# Designing a minibinder against the UmuC domain of DNA polymerase IV

A lone tryptophan marks this binding site on the UmuC domain of DNA polymerase IV 1 from Halalkalibacterium halodurans. The starting design was a 66-residue minibinder with three helices. All structures were modelled, and every outcome is a prediction drawn from the modelled interface, not a measurement.

Target sequence: IFHVDMNSFYASVEMAYDPSLKGKAIAVAGSVKDRRGIVVTSSYEARAKGVRSPIPVWQALRKCPELILIPPNFDRYRSASQKIFSLLEEYTPLVEKVSIDEGYMDVTTTIKKVHPLELAKEIQQRILAEMDLPCSIGIAPNKFLAKMASDMKKPLGITVLRKRDIAEKLWSLPIEEMYGIG

Starting binder: QTRRERLRTMRPAEKRDDELLHRLRMHEMRVIRAEVTRVLRESGLPLSEREIRSIVRDYMKMKFSL

Predicted structure:
Amino acid sequence: IFHVDMNSFYASVEMAYDPSLKGKAIAVAGSVKDRRGIVVTSSYEARAKGVRSPIPVWQALRKCPELILIPPNFDRYRSASQKIFSLLEEYTPLVEKVSIDEGYMDVTTTIKKVHPLELAKEIQQRILAEMDLPCSIGIAPNKFLAKMASDMKKPLGITVLRKRDIAEKLWSLPIEEMYGIG
Amino acid sequence: QTRRERLRTMRPAEKRDDELLHRLRMHEMRVIRAEVTRVLRESGLPLSEREIRSIVRDYMKMKFSL
């Protein structure tokens, strides 16, 4: 099972649409004009300056005065999502869309001919090259472990977890991240 | 719709894993809704409880929906 999780999806889509935003601290938020909104998604540059979701827009601007606030463009996000899942479906018909920015792939048949790590690298690099969008991929024997694996390294992470790795790799994480704080 | 159809064809172990992921996602949503609500109440902005609920609803739609 692969779990494909897009990194900072809304912000990444905005940077792909407008390359002048690349490398800048940006955040997608509602109600940006009156500063009553909350940051939904921020670029990694913004996160480095303490702008994380959820944070009020006014507090984000105090932490990062150069922050570029962008109202959401859901038609762009839906279009990008459709292209991503169409790409995933090229590798297997067994694709489960969990949300606009994440899904599972059952690649059991595909990996009989291609090493799983090489397949995951190919998928990640194709999405990046063709759509300019970063993702993290978790590789595991089941969906639960694949979801956990994809959360362990961001952005552009590829993480393999086996059932024997649970005590060694998962119990070192903060308990909040493990018990439903995704 | 599609989730129901997948559950019908799953092996018992796959059903258990899918149920666990669903429960964890629902719990995650409850925790984040509470956090956003707290953040708005502590923001220093002159927001009514009705305004807070509206902003939280919109935030949750953006964060977790299509």

Each variant was built on the best design so far, called the baseline, and compared with it.

## The connecting loops and the end of helix 2

S43F replaced a binder loop serine whose backbone hydrogen-bonded to target W58. Predicted binding was unchanged, so the baseline stayed. The phenylalanine kept that bond, which needs no particular side chain, but added no steady packing of its own, and binder L45 lost contact with the tryptophan.

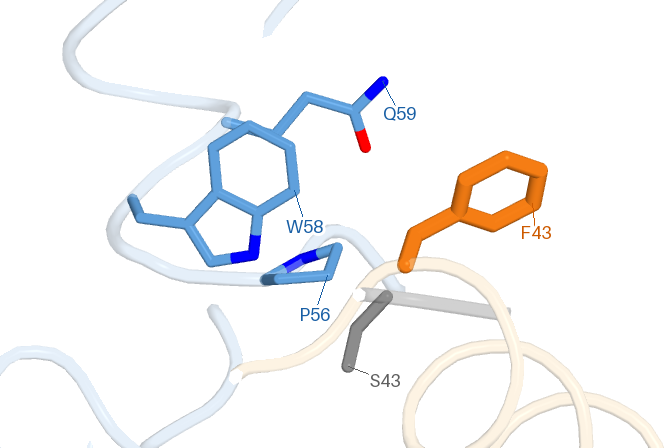
S43F near target P56, W58 and Q59, with the old side chain in gray, the new one in orange and target residues in blue. Each close-up shows one of several predicted models, with close polar atoms joined by dashes; the text goes by what most predictions agree on, which may be fewer bonds.

In an earlier loop of the binder, M10W replaced a methionine with no lasting target contact. The replacement was predicted to be neutral. Although the tryptophan rested against target L94 and K143, binder L40 came away from target I38, possibly offsetting the gain.

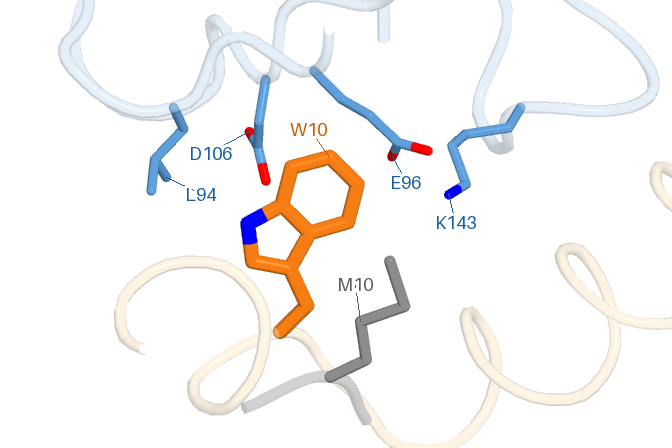
M10W with target L94, E96, D106 and K143, the old binder overlaid on the new pose.

L40I altered the helix 2 leucine that lay against target I38. This variant scored level with the baseline. Isoleucine met the same partner, suggesting that either aliphatic shape could cover it.

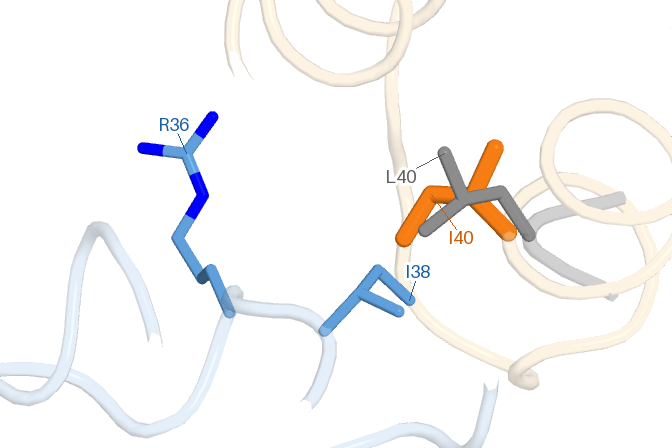
L40I beside target R36 and I38.

M10E put a negative charge in place of the binder's unengaged loop methionine. The modelled interaction was about as strong as before. The pose shifted, but the glutamate found no steady partner, so this position appeared to matter little.

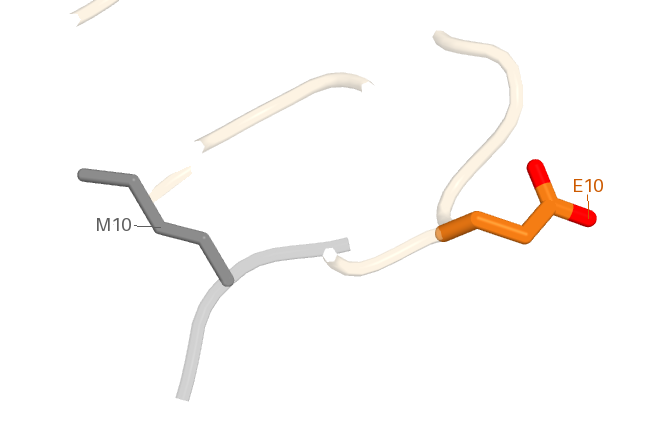
M10E, with the old binder overlaid on the new pose and no target residue near enough to draw.

## The aromatic contacts and the C-terminal tail

Y59F removed the hydroxyl from a helix 3 tyrosine that sat against target I38, V40 and P54 and hydrogen-bonded to target S53. Predicted binding held steady. Phenylalanine preserved the packing without the hydrogen bond, which implied that the hydroxyl was dispensable.

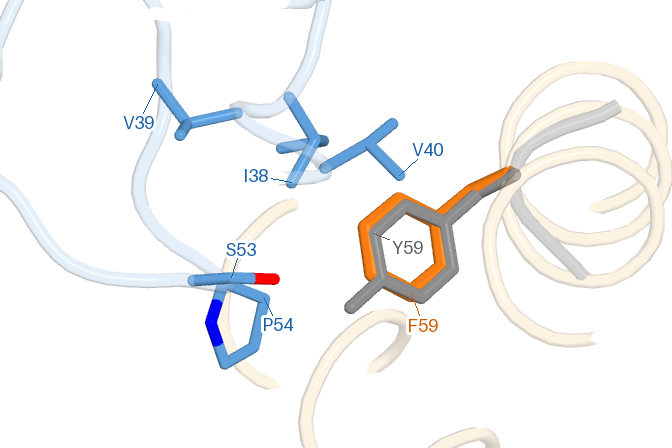
Y59F among target I38, V39, V40, S53 and P54.

On helix 2, L20M exchanged a leucine that touched target F144. The effect was predicted to be neutral. Methionine reached the same ring, probably supplying a similar nonpolar surface.

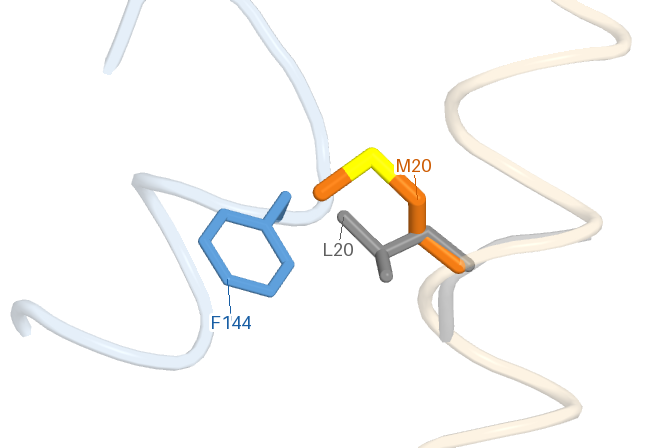
L20M next to target F144.

L66Q changed the binder's last residue, which had no stable contact with the target. The variant scored slightly above the baseline and took its place. Glutamine hydrogen-bonded to the backbone of target V98, while the backbones of binder S65 and target I100 also paired. A polar amide may have helped the tail settle along this exposed main chain.

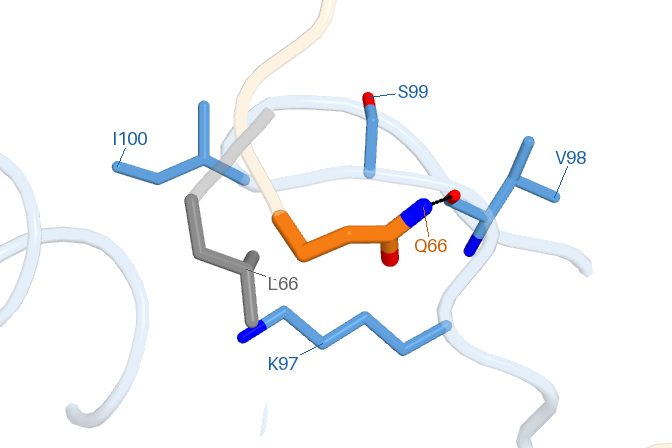
L66Q alongside target K97, V98, S99 and I100.

R23D reversed the charge of a helix 2 residue that only grazed target I181. It left predicted binding unchanged. The aspartate made no persistent contact, consistent with a position at the margin of the interface.

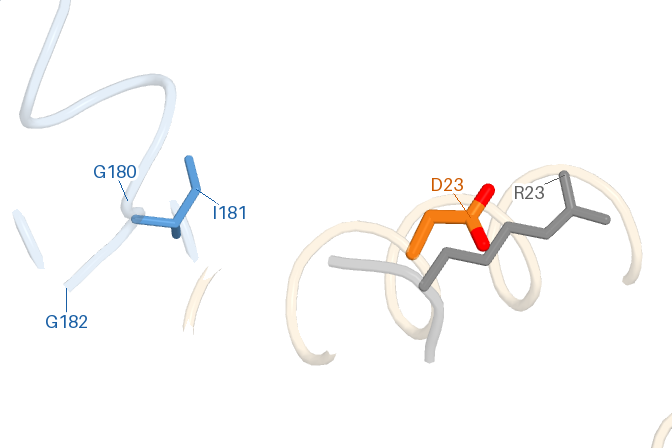
R23D near target G180, I181 and G182.

Y59N put a small amide where the binder's tyrosine had met target I38, V40, S53 and P54. The modelled interaction got weaker, and the variant was dropped. Asparagine reached only I38, and elsewhere the salt bridge from binder D18 to target K143 disappeared. Since phenylalanine had been tolerated, the likely cause was loss of the ring that spanned this hydrophobic patch.

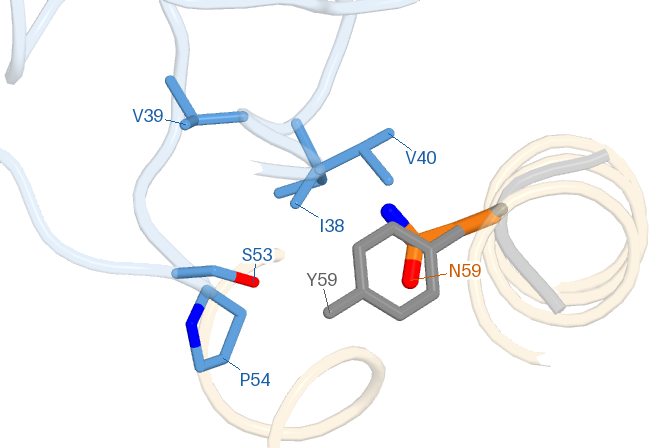
Y59N with target I38, V39, V40, S53 and P54.

## Around the target's R36 loop

I55Q replaced a helix 3 isoleucine that lightly brushed target R36 and I38. Predicted binding improved, and the replacement joined L66Q in the baseline. The glutamine hydrogen-bonded to the backbone of R36, and binder V39 gained contact with target I38. The amide probably satisfied a main-chain group to which isoleucine could offer no bond.

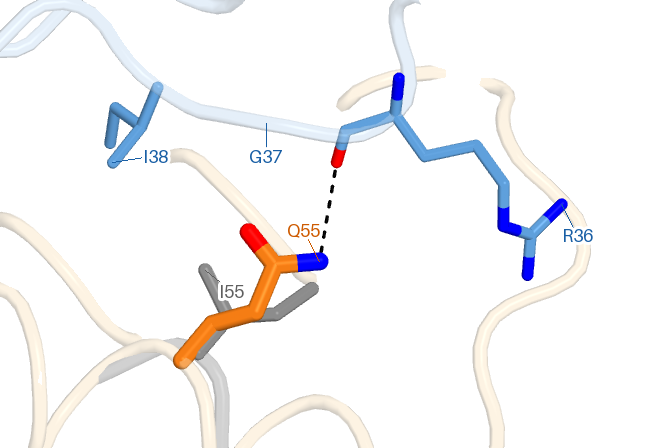
I55Q beside target R36, G37 and I38.

V39F/L47Q/M62I altered helix 2, the following loop and helix 3. Binder V39 had touched target I38 and P56, and binder L47 had skimmed target R36. Binder M62 had nestled among target Y10, V40, P72 and F74. The combination was predicted to be deleterious and was not kept.

The new phenylalanine lay on target P54, I55 and P56, and the glutamine hydrogen-bonded to R36. The isoleucine kept a backbone bond to Y10 but no longer packed against it, and the binder's loop lost its hold on target W58. Extra bulk at position 39 or branching at 62 could have disturbed the fit, but no replacement was tested alone.

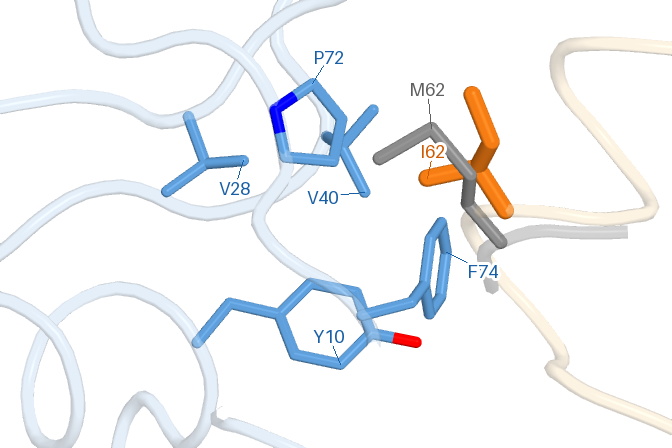
M62I among target Y10, V28, V40, P72 and F74.

P46Q replaced a binder loop proline whose backbone hydrogen-bonded to target R36. The variant scored about the same as the baseline. Glutamine made no steady contact, suggesting that the bond was expendable or that new contacts elsewhere made up for it.

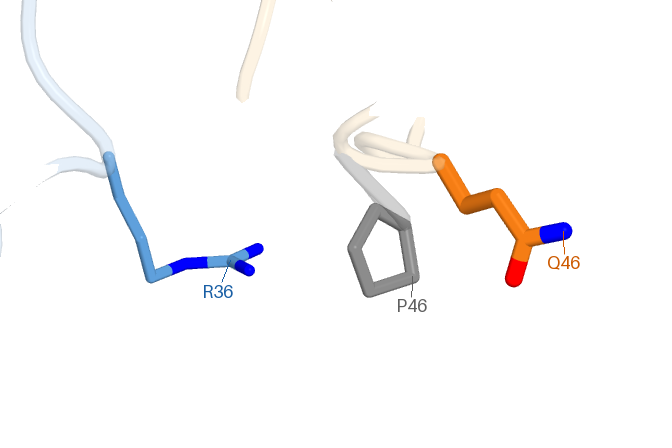
P46Q near target R36.

## The F144 helix and the contacts of the binder's C-terminal half

In L21V/K63Q/S65G, the binder's helix 2 leucine had contacted target Y104, K143, F144 and K147. Its helix 3 lysine had hardly reached target V40 and S53, and its tail serine had paired backbones with target I100. Together, the replacements were predicted to stabilize the complex, and all were carried forward.

Valine kept K143 and F144, glutamine packed against V40 and bonded to its backbone, and glycine preserved the I100 pairing. Binder D17 also gained hydrogen bonds to the backbone of target K143 and F144. A smaller residue at 21 may have let helix 2 settle differently, or glycine may have relaxed the tail, but the credit belongs to the set.

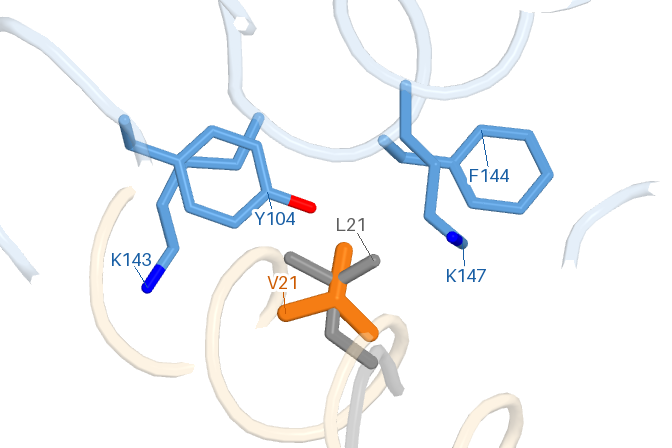
L21V with target Y104, K143, F144 and K147.

L20A/S43E/P46Q changed the binder leucine on target F144, the serine at target P56 and W58, and the proline at target R36. Predicted binding did not change appreciably. Alanine scarcely reached F144, while both loop positions kept their backbone bonds. Those bonds seemed tolerant of different side chains, and a new salt bridge from binder E28 to target K147 may have compensated for the lost packing.

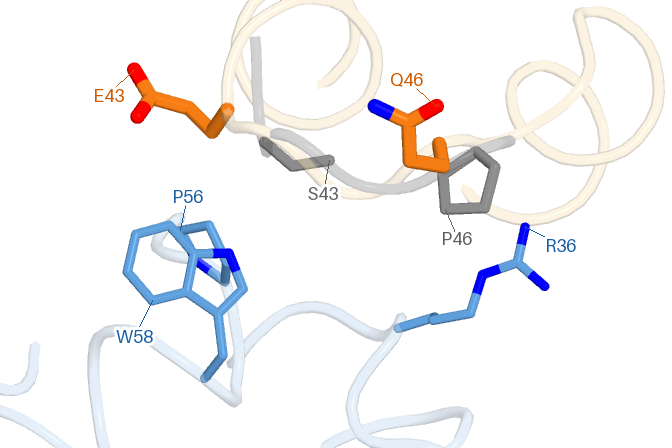
S43E and P46Q near target R36, P56 and W58.

Q63K restored the binder's lysine where glutamine had touched target V40 and bonded to its backbone. The reversal was predicted to be neutral, so glutamine stayed. Lysine now made the same contacts, which argued that K63Q alone did not account for the earlier gain.

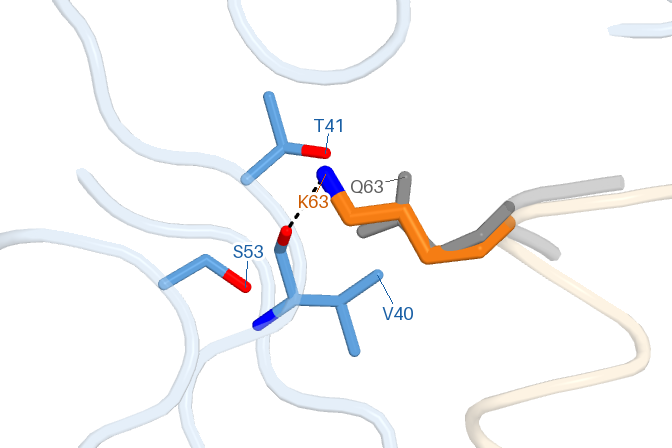
Q63K beside target V40, T41 and S53.

L20R/E35R/Q66L replaced binder residues that contacted, respectively, target F144, P54 and the stretch from K97 to S99. The modelled interaction grew neither stronger nor weaker. Both arginines retained the packing, plausibly through their aliphatic stems, while leucine lost the contacts at position 66. This fitted a small contribution from that glutamine, though the other replacements could have masked its loss.

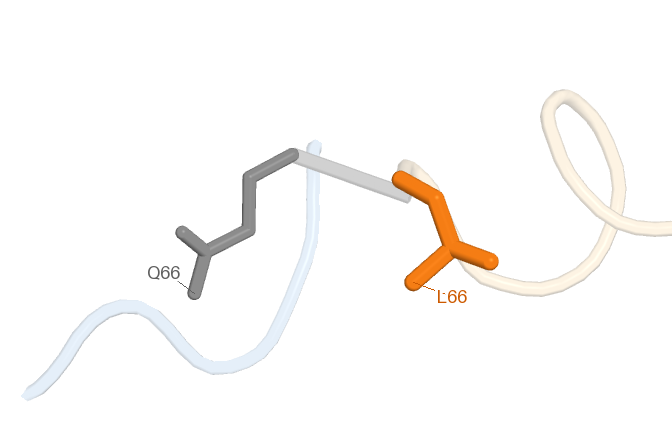
Q66L, with the old binder superimposed on the new pose and no target residue within drawing range.

V21E introduced an acid where the binder's valine touched target K143 and F144. It scored on a par with the baseline. Glutamate kept that packing and added a salt bridge to K143 and a hydrogen bond to target Y104, but binder D17 lost its contacts with K143. That trade, along with the cost of desolvating a charge, may have cancelled any benefit.

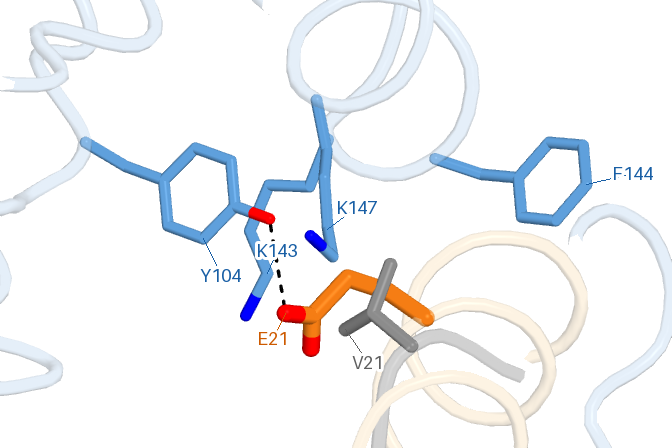
V21E among target Y104, K143, F144 and K147.

## Along helices 2 and 3

D17E/L40Y/E51N involved separate parts of the interface. Binder D17 had packed against target N142 and K143 and bonded to the backbone of K143 and F144. Binder L40 had touched target I38, and binder E51 had formed a salt bridge with target R36. Predicted binding was greatly reduced, and the variant was discarded. The binder could not be placed reliably, so no contacts explain the result. A longer acid, a bulky ring and a missing charge were all possible causes.

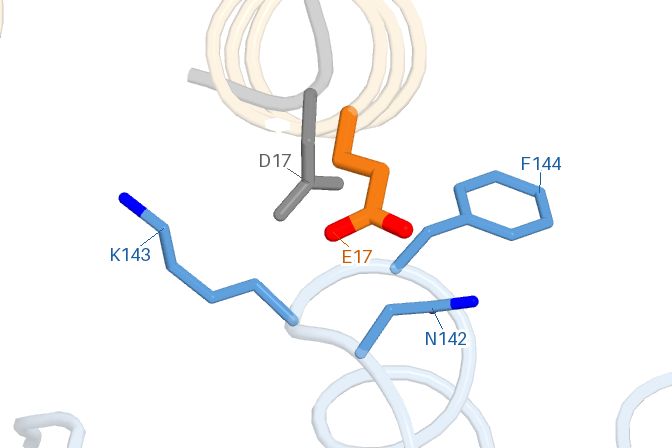
D17E with target N142, K143 and F144.

E35L replaced a helix 2 glutamate that leaned on target P54. The change was predicted to be neutral and was not retained. Leucine touched the same proline, as arginine had, suggesting that this contact needed only some aliphatic surface.

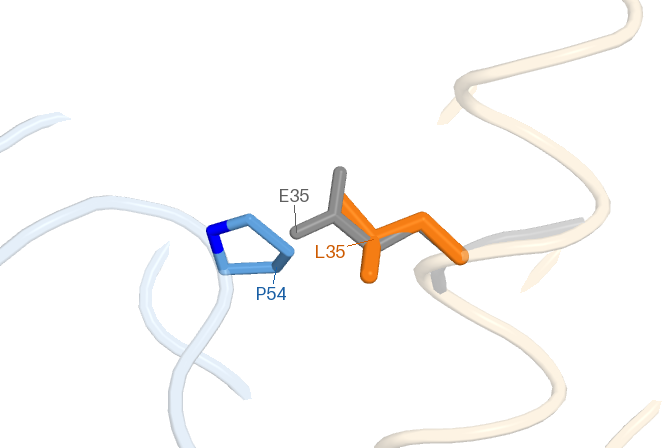
E35L next to target P54.

## What the target wants from a binder

The best design carried L21V/I55Q/K63Q/S65G/L66Q. Its predicted binding was far better than that of the starting design, although confidence in the modelled interface was only moderate.

Final binder: QTRRERLRTMRPAEKRDDELVHRLRMHEMRVIRAEVTRVLRESGLPLSEREIRSQVRDYMKMQFGQ

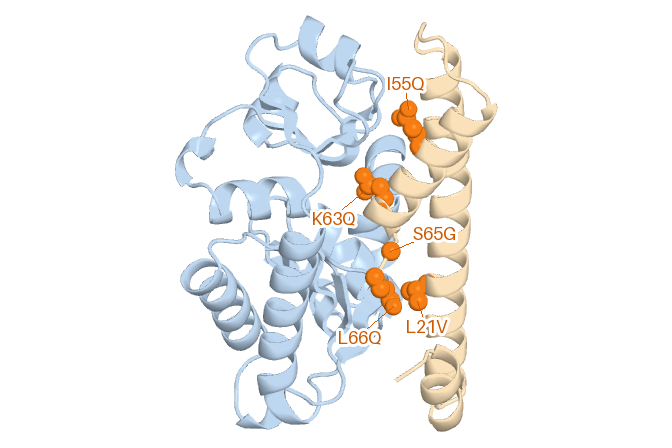
The final complex, with the target in pale blue, the binder in pale orange and side chains that differ from the start as orange spheres.

The predictions favored hydrophobic packing flanked by hydrogen bonds to the target's backbone. Binder position 59 called for an aromatic ring, tyrosine or phenylalanine, over target V40 and P54. Glutamine at 55 suited the backbone of target R36, and glutamine at 66 gave a slight benefit near target V98. Valine at 21, glutamine at 63 and glycine at 65 were favored as a group, although glutamate at 21 or lysine at 63 served equally well. Binder positions 10, 20, 23, 35, 43 and 46 tolerated quite different side chains without predicted gain.

The clearest single change to avoid was a small polar residue at binder position 59. The predictions also disfavored V39F/L47Q/M62I and, most strongly, D17E/L40Y/E51N. Because those effects were not separated, the cautious choice is to keep the binder's aliphatic residues at 39, 40 and 47, its methionine at 62 beside target Y10 and F74, its aspartate at 17 by the backbone of target K143 and F144, and its glutamate at 51 opposite target R36.